Tuning an antibody Fv against a helix-turn-helix protein

The target is a Roseobacteraceae helix-turn-helix protein, possibly a single domain: MLNDLGLAIRKQRNFLKLTLADLSVKCGLSKPALSEIENGKRDIRITSLLRISSGLGVKMEELLRKDVSKGLSEDEAGDGIDLSEMM

Our starting antibody is: VH: EVQLVESGPALVKPTQTLTLTCSFSGFSLDDDGAAESWIRQPPGKALEWLALIVSYGDQQYITYSSSLKTRLTISKDTSKSQVVLTMTNMDPVDTATYYCARGPDGEDDYDDIFDLWGRGTLVTVSS VL: QPVLTQPPSASGTPGQRVTISCSGSSSNFGRYDISWYQQVPGTAPKLLIYGNSNRPSGVPDRFSGSKSATSASLAISGLQSEDEADYYCAAALTILEFEVVFGGGTKLTVL

Structure prediction before any mutation:
């Protein structure tokens, strides 16, 4: 849920010793938005989560805590990850 | 300048598979956060979102309308600047104008918001 | 899957302010970002409002958006004859909802 996601983002950011300002520069989201996301107070767009995960150097699926080694499939036509299978 | 052009058959028969291609010019499909979508509109009816594909890193991420997921495949070929939608088992109720669209390019952009649209292509499924 | 409900029609006279509502069936509606699109008949939709209240470059400031926990509104002040069009709300793709959803649309007539 949003609280668990926010805690995962904060944990990874703190592990990397990044301030909110540092992450804001890396992902292009404002510091207030990142604070609300980390506190579970704001729904997050999928594309914003992709930008945050890139700024944190992790795959988006690691922040969502889904087991991505099983249950994910690539679309044969597109070689893409189906986002609905990650939750 | 940026352009999107839909192409595909104007007429298909029931049970056939529809393949639509969106050709892009004036920007790259493989930039991080590059997202493209297909939306359809039956004559006189509301817009209906079908699928979205997002490039991020060396990976592409896909979502489909849950009611149509088993019939849809979206793919992106960045070297050809094309996004392709395949929809199986076409039925007369699938008659619609099909649009491709892309979200804004920018630092705080909402990639799942469609600020650039093609002109649309009408697909008629004969009874 | 969430459903976005709009009135099927709205009307006003030039110079008036009109509002178009968008309400959702989901208890998560208050957390969605809502966008608005204008569609002149025979043309592709055009983005008017994103992120509940932001206007893209080139959209006149007489178009404004607002959002509450249960509904969103598009307001058009100083109504003009060229505002006659169909208007759609849409809910953005989020971790709570993996689909973009459009409302049923509102036909605005300028009398």

At the site, CDR-H3 faces target Arg45, Thr47 and Arg51, while CDR-H2 covers Leu50 and, with the adjoining framework, pairs backbones with Ile81 and Leu83. CDR-L3 runs along target Asp43 to Ile46 and reaches Met87.

Every structure and binding effect here is computed rather than measured. Numbering is sequential along each chain, not by an antibody scheme. Each trial is compared with the template, our best design so far.

1. We begin with heavy-chain Y56H+Y110R+I113S. Tyr56 in CDR-H2 lies against target Leu50, Arg51 and Ser54; in CDR-H3, Tyr110 contacts Arg45 and Ile113 grazes it. The swaps are predicted to be tolerated, and the template stays. His56 loses Arg51, Arg110 only brushes the arginines, and Ser113 makes no lasting contact, suggesting that the lost contacts are dispensable.

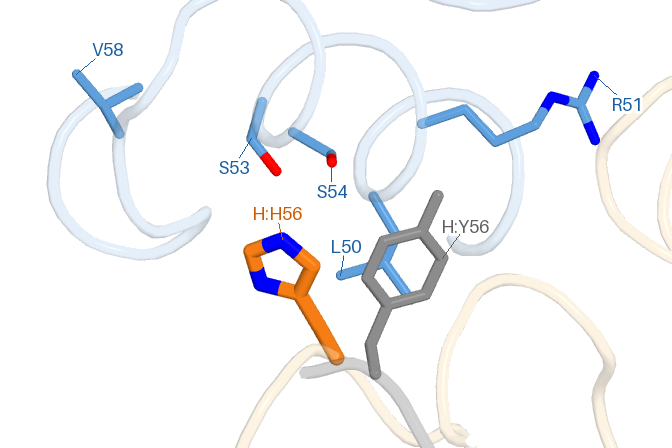
Heavy-chain Y56H near target Leu50, Arg51 and Ser54, with the old side chain gray, the new orange and the target blue. Here and below, any dashes link polar atoms that lie close in one sampled model; the text goes by what most predictions agree on, which may be fewer bonds.

2. Next come heavy-chain D108S+D112Y and light-chain D33K. Asp108 in CDR-H3 skims target Gly28, Leu29 and Arg51, while its neighbour Asp112 and Asp33 in CDR-L1 form salt bridges with Arg45. Predicted binding hardly moves, so we keep the template. Ser108 and Lys33 lack stable contacts, and Tyr112 meets Thr47. Either those bridges add little or the tyrosine compensates.

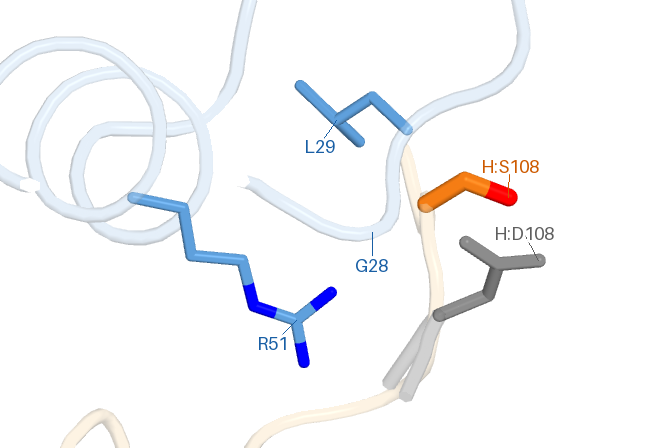
Heavy-chain D108S near target Gly28, Leu29 and Arg51.

3. Heavy-chain Y56H now joins light-chain D33E+L93I. Tyr56 covers target Leu50, Arg51 and Ser54, Asp33 bridges to Arg45, and Leu93 in CDR-L3 grazes Arg45 and Ile46. The modelled interface is about as good, and the template stands. His56 retains only Leu50, but Glu33 preserves the bridge and Ile93 contacts Ile46, so small losses and gains may cancel.

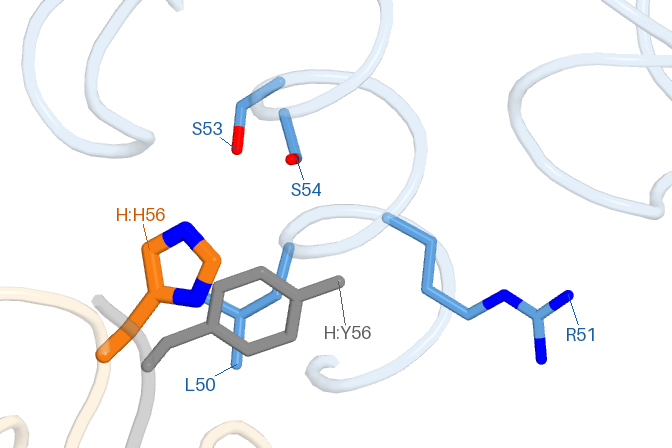
Heavy-chain Y56H beside target Leu50, Arg51 and Ser54.

4. Consider heavy-chain Y56F+D105G with light-chain F98L. Tyr56 has the same partners, Asp105 in CDR-H3 has none that persist, and Phe98 in CDR-L3 touches target Ile46, Leu83, Ser84 and Met87. Predicted binding is much stronger, making this the template. Phe56 and Leu98 keep their predecessors' contacts, Gly105 adds none, and heavy-chain Asp111 gains a salt bridge to Arg51. The contacts hardly explain so large a gain; better nonpolar fit or a freer loop may contribute.

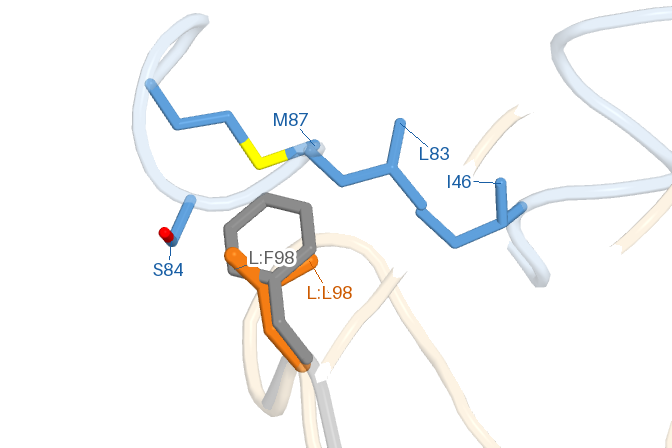
Light-chain F98L among target Ile46, Leu83, Ser84 and Met87.

5. In heavy-chain F56H+D109G+Y110E, Phe56 starts against target Leu50, Arg51 and Ser54, while in CDR-H3 Asp109 touches Leu29 and Tyr110 brushes Arg45. The modelled interface deteriorates, and we discard the set. Glu110 bridges to Arg45, but His56 keeps only Leu50 and Gly109 makes just glancing contacts. Lost packing may outweigh the new bridge, though histidine was tolerated in place of tyrosine.

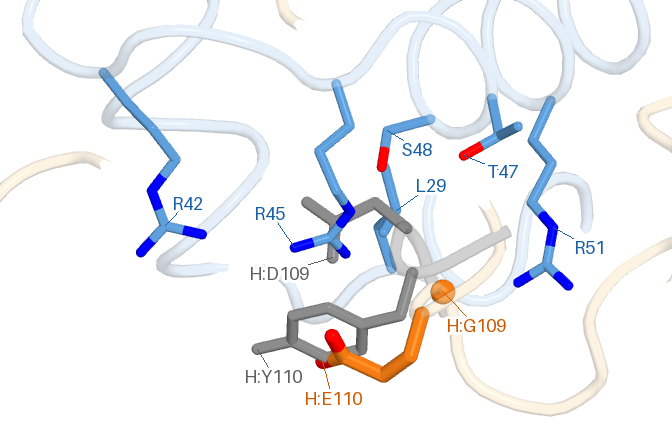
Heavy-chain D109G+Y110E near target Leu29, Arg45 and Arg51.

6. We try heavy-chain G103S with light-chain L93G+I95V. Gly103 in CDR-H3 has no stable partner. In CDR-L3, Leu93 touches target Ile46, and Ile95 contacts Leu2, Leu5, Ile46 and Met87 while pairing backbones with Ile44. The combination is predicted to be neutral and is not kept. Ser103 stays unengaged, Gly93 only skims the target, and Val95 shifts toward Met1. Its retained backbone pairing may cushion the trimming.

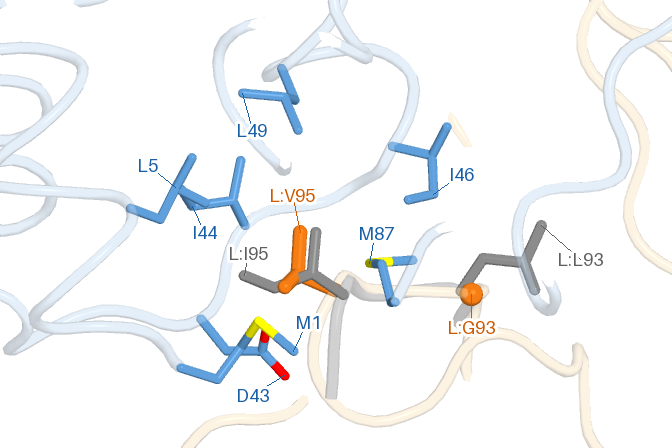
Light-chain L93G+I95V near target Met1, Leu5, Ile44 and Ile46.

7. Light-chain A92G+L93G alters adjacent CDR-L3 residues: Ala92 grazes target Arg45, and Leu93 touches Ile46. This pair is predicted to be advantageous and becomes the template. Gly92 has no lasting contact, but Gly93 now forms a backbone hydrogen bond with the Ile46 backbone. L93G did not produce that bond in trial 6, so consecutive glycines may be what lets the loop settle.

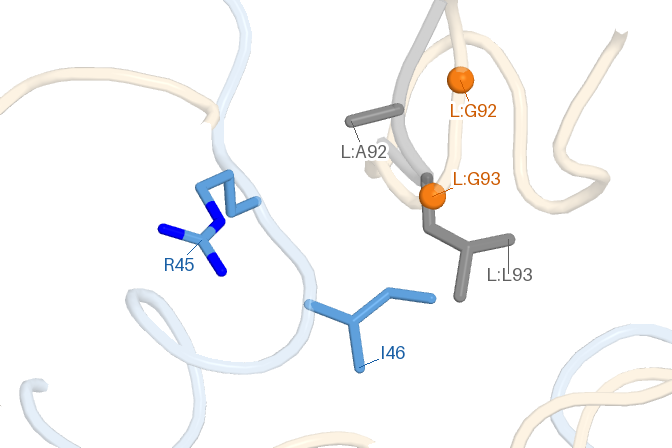
Light-chain A92G+L93G beside target Arg45 and Ile46.

8. Further along comes light-chain I95L+L96Y. Ile95 nestles among target Met1, Leu2, Leu5, Ile44, Leu49 and Met87; Leu96 touches Leu2 and Asp43. Predicted binding is weaker, so neither swap is kept. Leu95 trades Leu2, Leu5 and Leu49 for Leu64, and Tyr96 hydrogen-bonds to the Leu2 backbone. Heavy-chain Asp109 also loses hydrogen bonds to Ser30, so the cost may lie partly outside this loop.

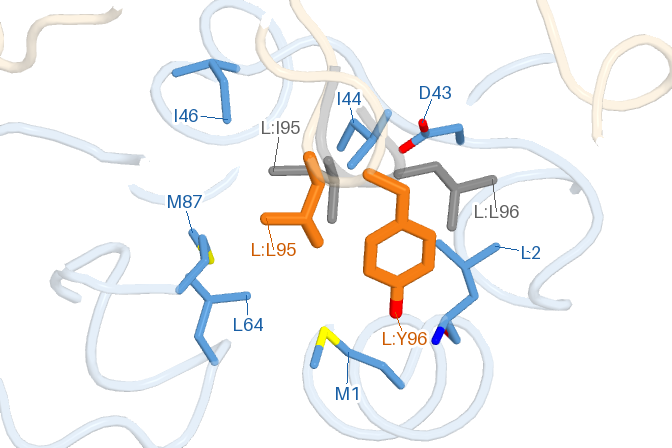
Light-chain I95L+L96Y near target Met1, Leu2, Asp43 and Leu64.

9. Now take heavy-chain G33M with light-chain T94W+L98F. Gly33 in CDR-H1 skims target Thr47. In CDR-L3, Thr94 hydrogen-bonds to Asp43, and Leu98 contacts Ile46, Leu83, Ser84 and Met87. The modelled interface deteriorates sharply, and the template stays. Met33 reaches Leu50 and Arg51, but Trp94 loses Asp43, and Phe98 loses Ile46 and Leu83. The added bulk probably unseats CDR-L3, though no swap is tested alone.

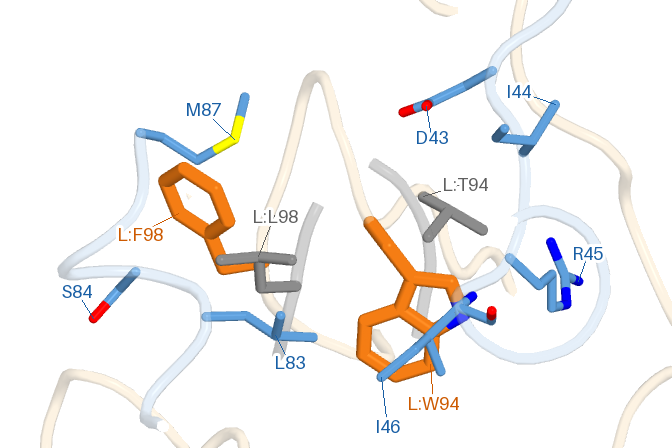
Light-chain T94W+L98F near target Asp43, Ile46, Leu83 and Met87.

10. Heavy-chain G33L+D109G replaces Gly33, at the edge of target Thr47, and Asp109, which hydrogen-bonds to Ser30 and, through its backbone, Arg42. Both swaps together are predicted to be tolerated, without displacing the template. Gly109 surrenders those bonds, but Leu33 meets Arg51 and heavy-chain Asp111 bonds to Ser48, perhaps making up the difference.

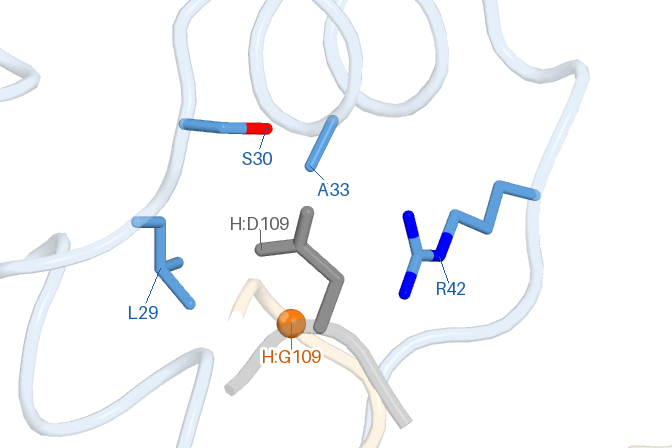
Heavy-chain D109G near target Leu29, Ser30 and Arg42.

11. We turn to heavy-chain Y61M+D109E. Tyr61 in CDR-H2 contacts target Leu50, Met60, Ile81 and Leu83 and hydrogen-bonds to Glu61; Asp109 holds Ser30 and Arg42. Predicted binding stays level, and so the template remains. Met61 touches Ile46, Met60 and Leu83, while Glu109 exchanges the Ser30 bonds for a salt bridge with Arg42. A flexible hydrophobic side chain apparently can serve in this greasy patch.

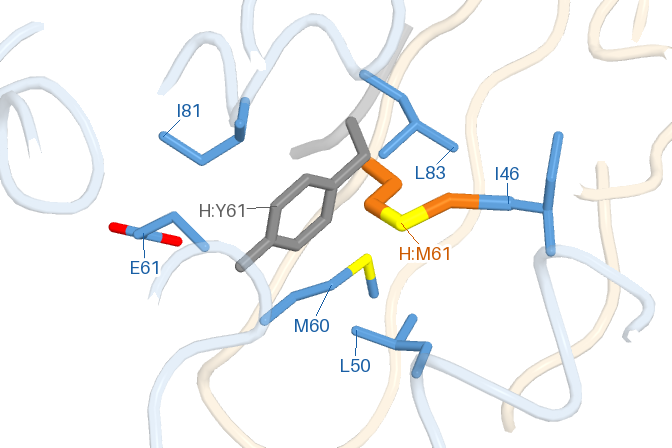
Heavy-chain Y61M among target Ile46, Leu50, Met60 and Leu83.

12. Heavy-chain Y61I+D111R comes with light-chain L96F. Tyr61 occupies that same patch, Asp111 in CDR-H3 bridges to target Arg45, and Leu96 touches Leu2 and Asp43. The modelled interface is no better or worse, and we move on unchanged. Ile61 contacts Ile46, Leu50, Met60 and Leu83, and Phe96 adds Met1. This packing may offset Arg111, which loses the bridge and brings positive charge near Arg51.

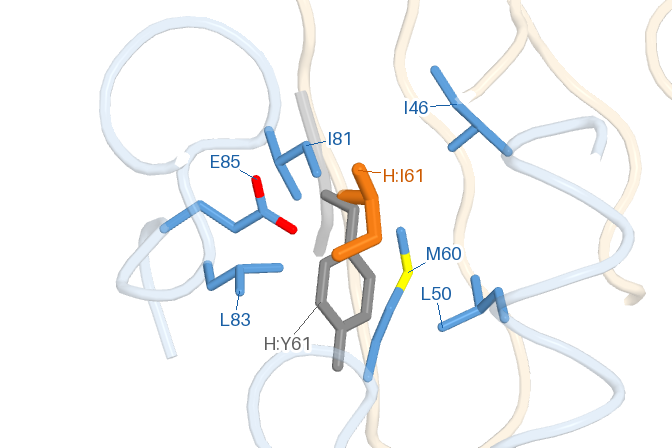
Heavy-chain Y61I near target Leu50, Met60 and Leu83, with the old binder laid onto the new pose.

13. Heavy-chain G33E is paired with light-chain I95L. Gly33 brushes target Thr47, and Ile95 sits in the pocket around Leu2, Leu5 and Met87. The pair is predicted to be tolerated but is not adopted. Glu33 only grazes Thr47 and Arg51. Leu95 again reaches Leu64 and keeps its backbone bonds to Asp43 and Ile44, suggesting that leucine alone did not cause the decline in trial 8.

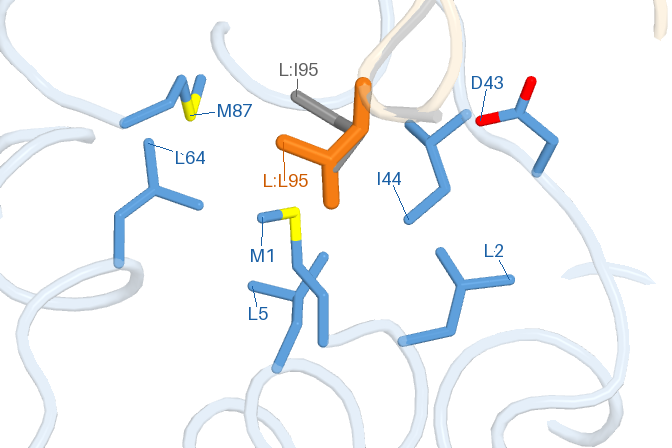
Light-chain I95L near target Leu5, Ile44, Leu64 and Met87.

14. Here we have heavy-chain A35E+Y110E and light-chain I95V. Ala35 in CDR-H1 skims target Thr47, Tyr110 skims Arg42 and Arg45, and Ile95 fills its pocket. The modelled interface improves, giving a new template. Glu35 bridges to Arg45 and hydrogen-bonds to the Thr47 backbone. Glu110 only grazes Arg42, and Val95 makes fewer contacts than isoleucine, so Glu35 is the likeliest contributor, although it is not isolated.

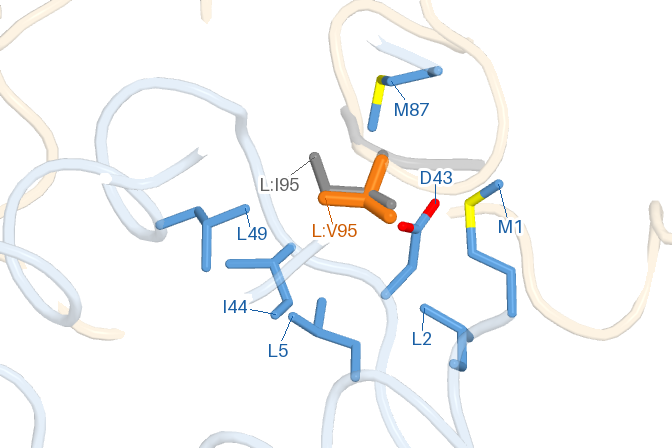
Light-chain I95V near target Leu2, Leu5, Ile44 and Met87.

15. Next is heavy-chain E107R with light-chain L98N. Glu107 in CDR-H3 forms a salt bridge with target Arg51, and Leu98 contacts Ile46, Leu83, Ser84 and Met87. These swaps are predicted to weaken binding and are dropped. Arg107 puts like charges together, while Asn98 retains only Met87. Both repulsion and a polar amide on a hydrophobic surface are plausible costs.

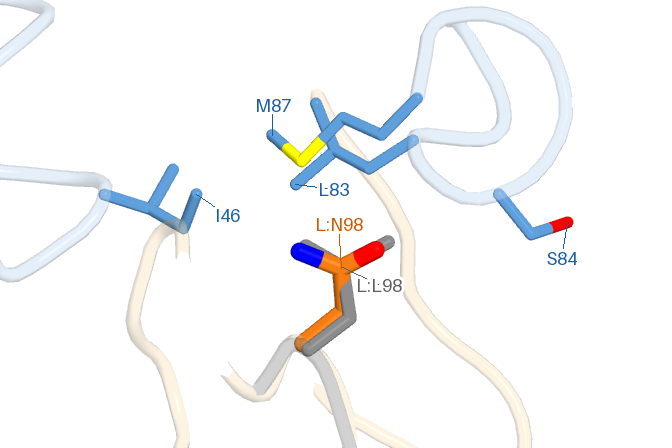
Light-chain L98N near target Ile46, Leu83 and Met87.

16. Heavy-chain E107Y+D109G+D112G changes the acids of CDR-H3: Glu107 bridges to target Arg51, Asp109 bonds to Ser30 and Arg42, and Asp112 grazes Arg45. The set is predicted to be damaging, so the template holds. Tyr107 hydrogen-bonds to Arg51, Gly109 disengages, Gly112 still grazes Arg45, and heavy-chain Asp111 loses its Arg45 bridge. Removing so much negative charge probably suits this arginine-rich face poorly.

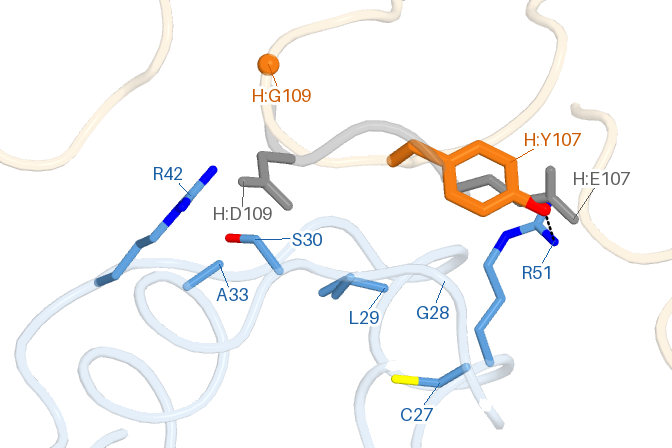
Heavy-chain E107Y+D109G near target Gly28, Ser30, Arg42 and Arg51.

17. We test heavy-chain D32E+E35S+G103Y. In CDR-H1, the Asp32 backbone bonds to target Arg51, and Glu35 holds Arg45 and Thr47; Gly103 brushes Arg45. Predicted binding is weaker, and we retain the template. Glu32 merely skims Arg51, while Ser35 and Tyr103 skim Thr47. Serine is too short and uncharged to replace glutamate, which fits a useful role for Glu35, though the other swaps may share responsibility.

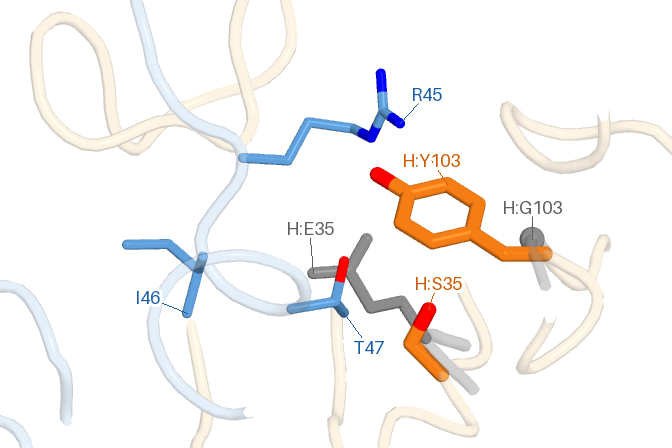
Heavy-chain E35S+G103Y near target Arg45, Ile46 and Thr47.

18. Heavy-chain G106A+D109E lengthens CDR-H3 side chains: the Gly106 backbone bonds to target Ser48, and Asp109 bonds to Ser30 and Arg42. The modelled interface deteriorates, and the pair is rejected. The Ala106 backbone switches to Arg51, and Glu109 finds no stable partner. Since D109E was tolerated in trial 11, the alanine or the changed template may be reshaping the loop.

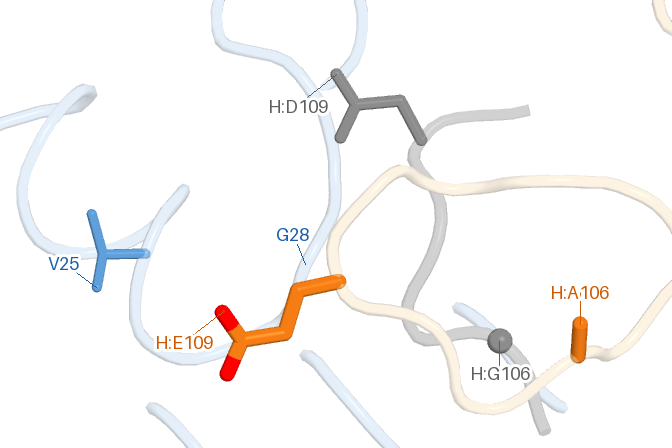
Heavy-chain G106A+D109E with target Val25 and Gly28, the old binder laid onto the new pose.

The best design comes from trial 14 and carries heavy-chain A35E+Y56F+D105G+Y110E and light-chain A92G+L93G+I95V+F98L. Its interface is modelled with confidence, and its predicted binding is much stronger than at the start.

Its sequence is: VH: EVQLVESGPALVKPTQTLTLTCSFSGFSLDDDGAEESWIRQPPGKALEWLALIVSFGDQQYITYSSSLKTRLTISKDTSKSQVVLTMTNMDPVDTATYYCARGPGGEDDEDDIFDLWGRGTLVTVSS VL: QPVLTQPPSASGTPGQRVTISCSGSSSNFGRYDISWYQQVPGTAPKLLIYGNSNRPSGVPDRFSGSKSATSASLAISGLQSEDEADYYCAAGGTVLELEVVFGGGTKLTVL

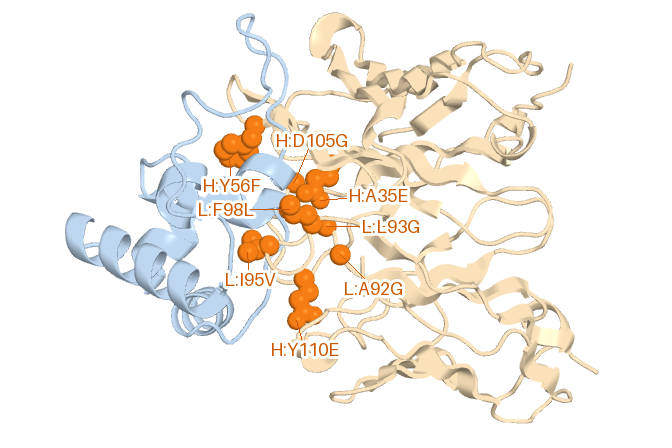
The final complex, with the target pale blue, the binder pale orange and changed side chains as orange spheres.

So what does this target want? The predictions favor acids facing its arginines: heavy-chain Glu35 and Asp111 at Arg45, and Glu107 at Arg51, with Asp109 hydrogen-bonding to Ser30. They favor hydrophobic side chains elsewhere: heavy-chain Phe56 over Leu50, tyrosine or an aliphatic residue at heavy-chain 61 against Met60 and Leu83, a branched aliphatic at light-chain 95 near Leu5, and light-chain Leu98 among Ile46, Leu83 and Met87.

Backbone contacts matter too in these models. Glycines at light-chain 92 and 93 accompany pairing with target Ile46, heavy-chain Gly105 and Gly106 bond to the helix bearing Thr47 to Arg51, and heavy-chain Gln60 and Ile62 pair with the stretch around Ile81.

With the caution that swaps came in groups, the predictions argue against large aromatics at light-chain 94 and 98, a polar residue at 98, positive charge at heavy-chain 107, and removing Glu35 or several CDR-H3 acids at once.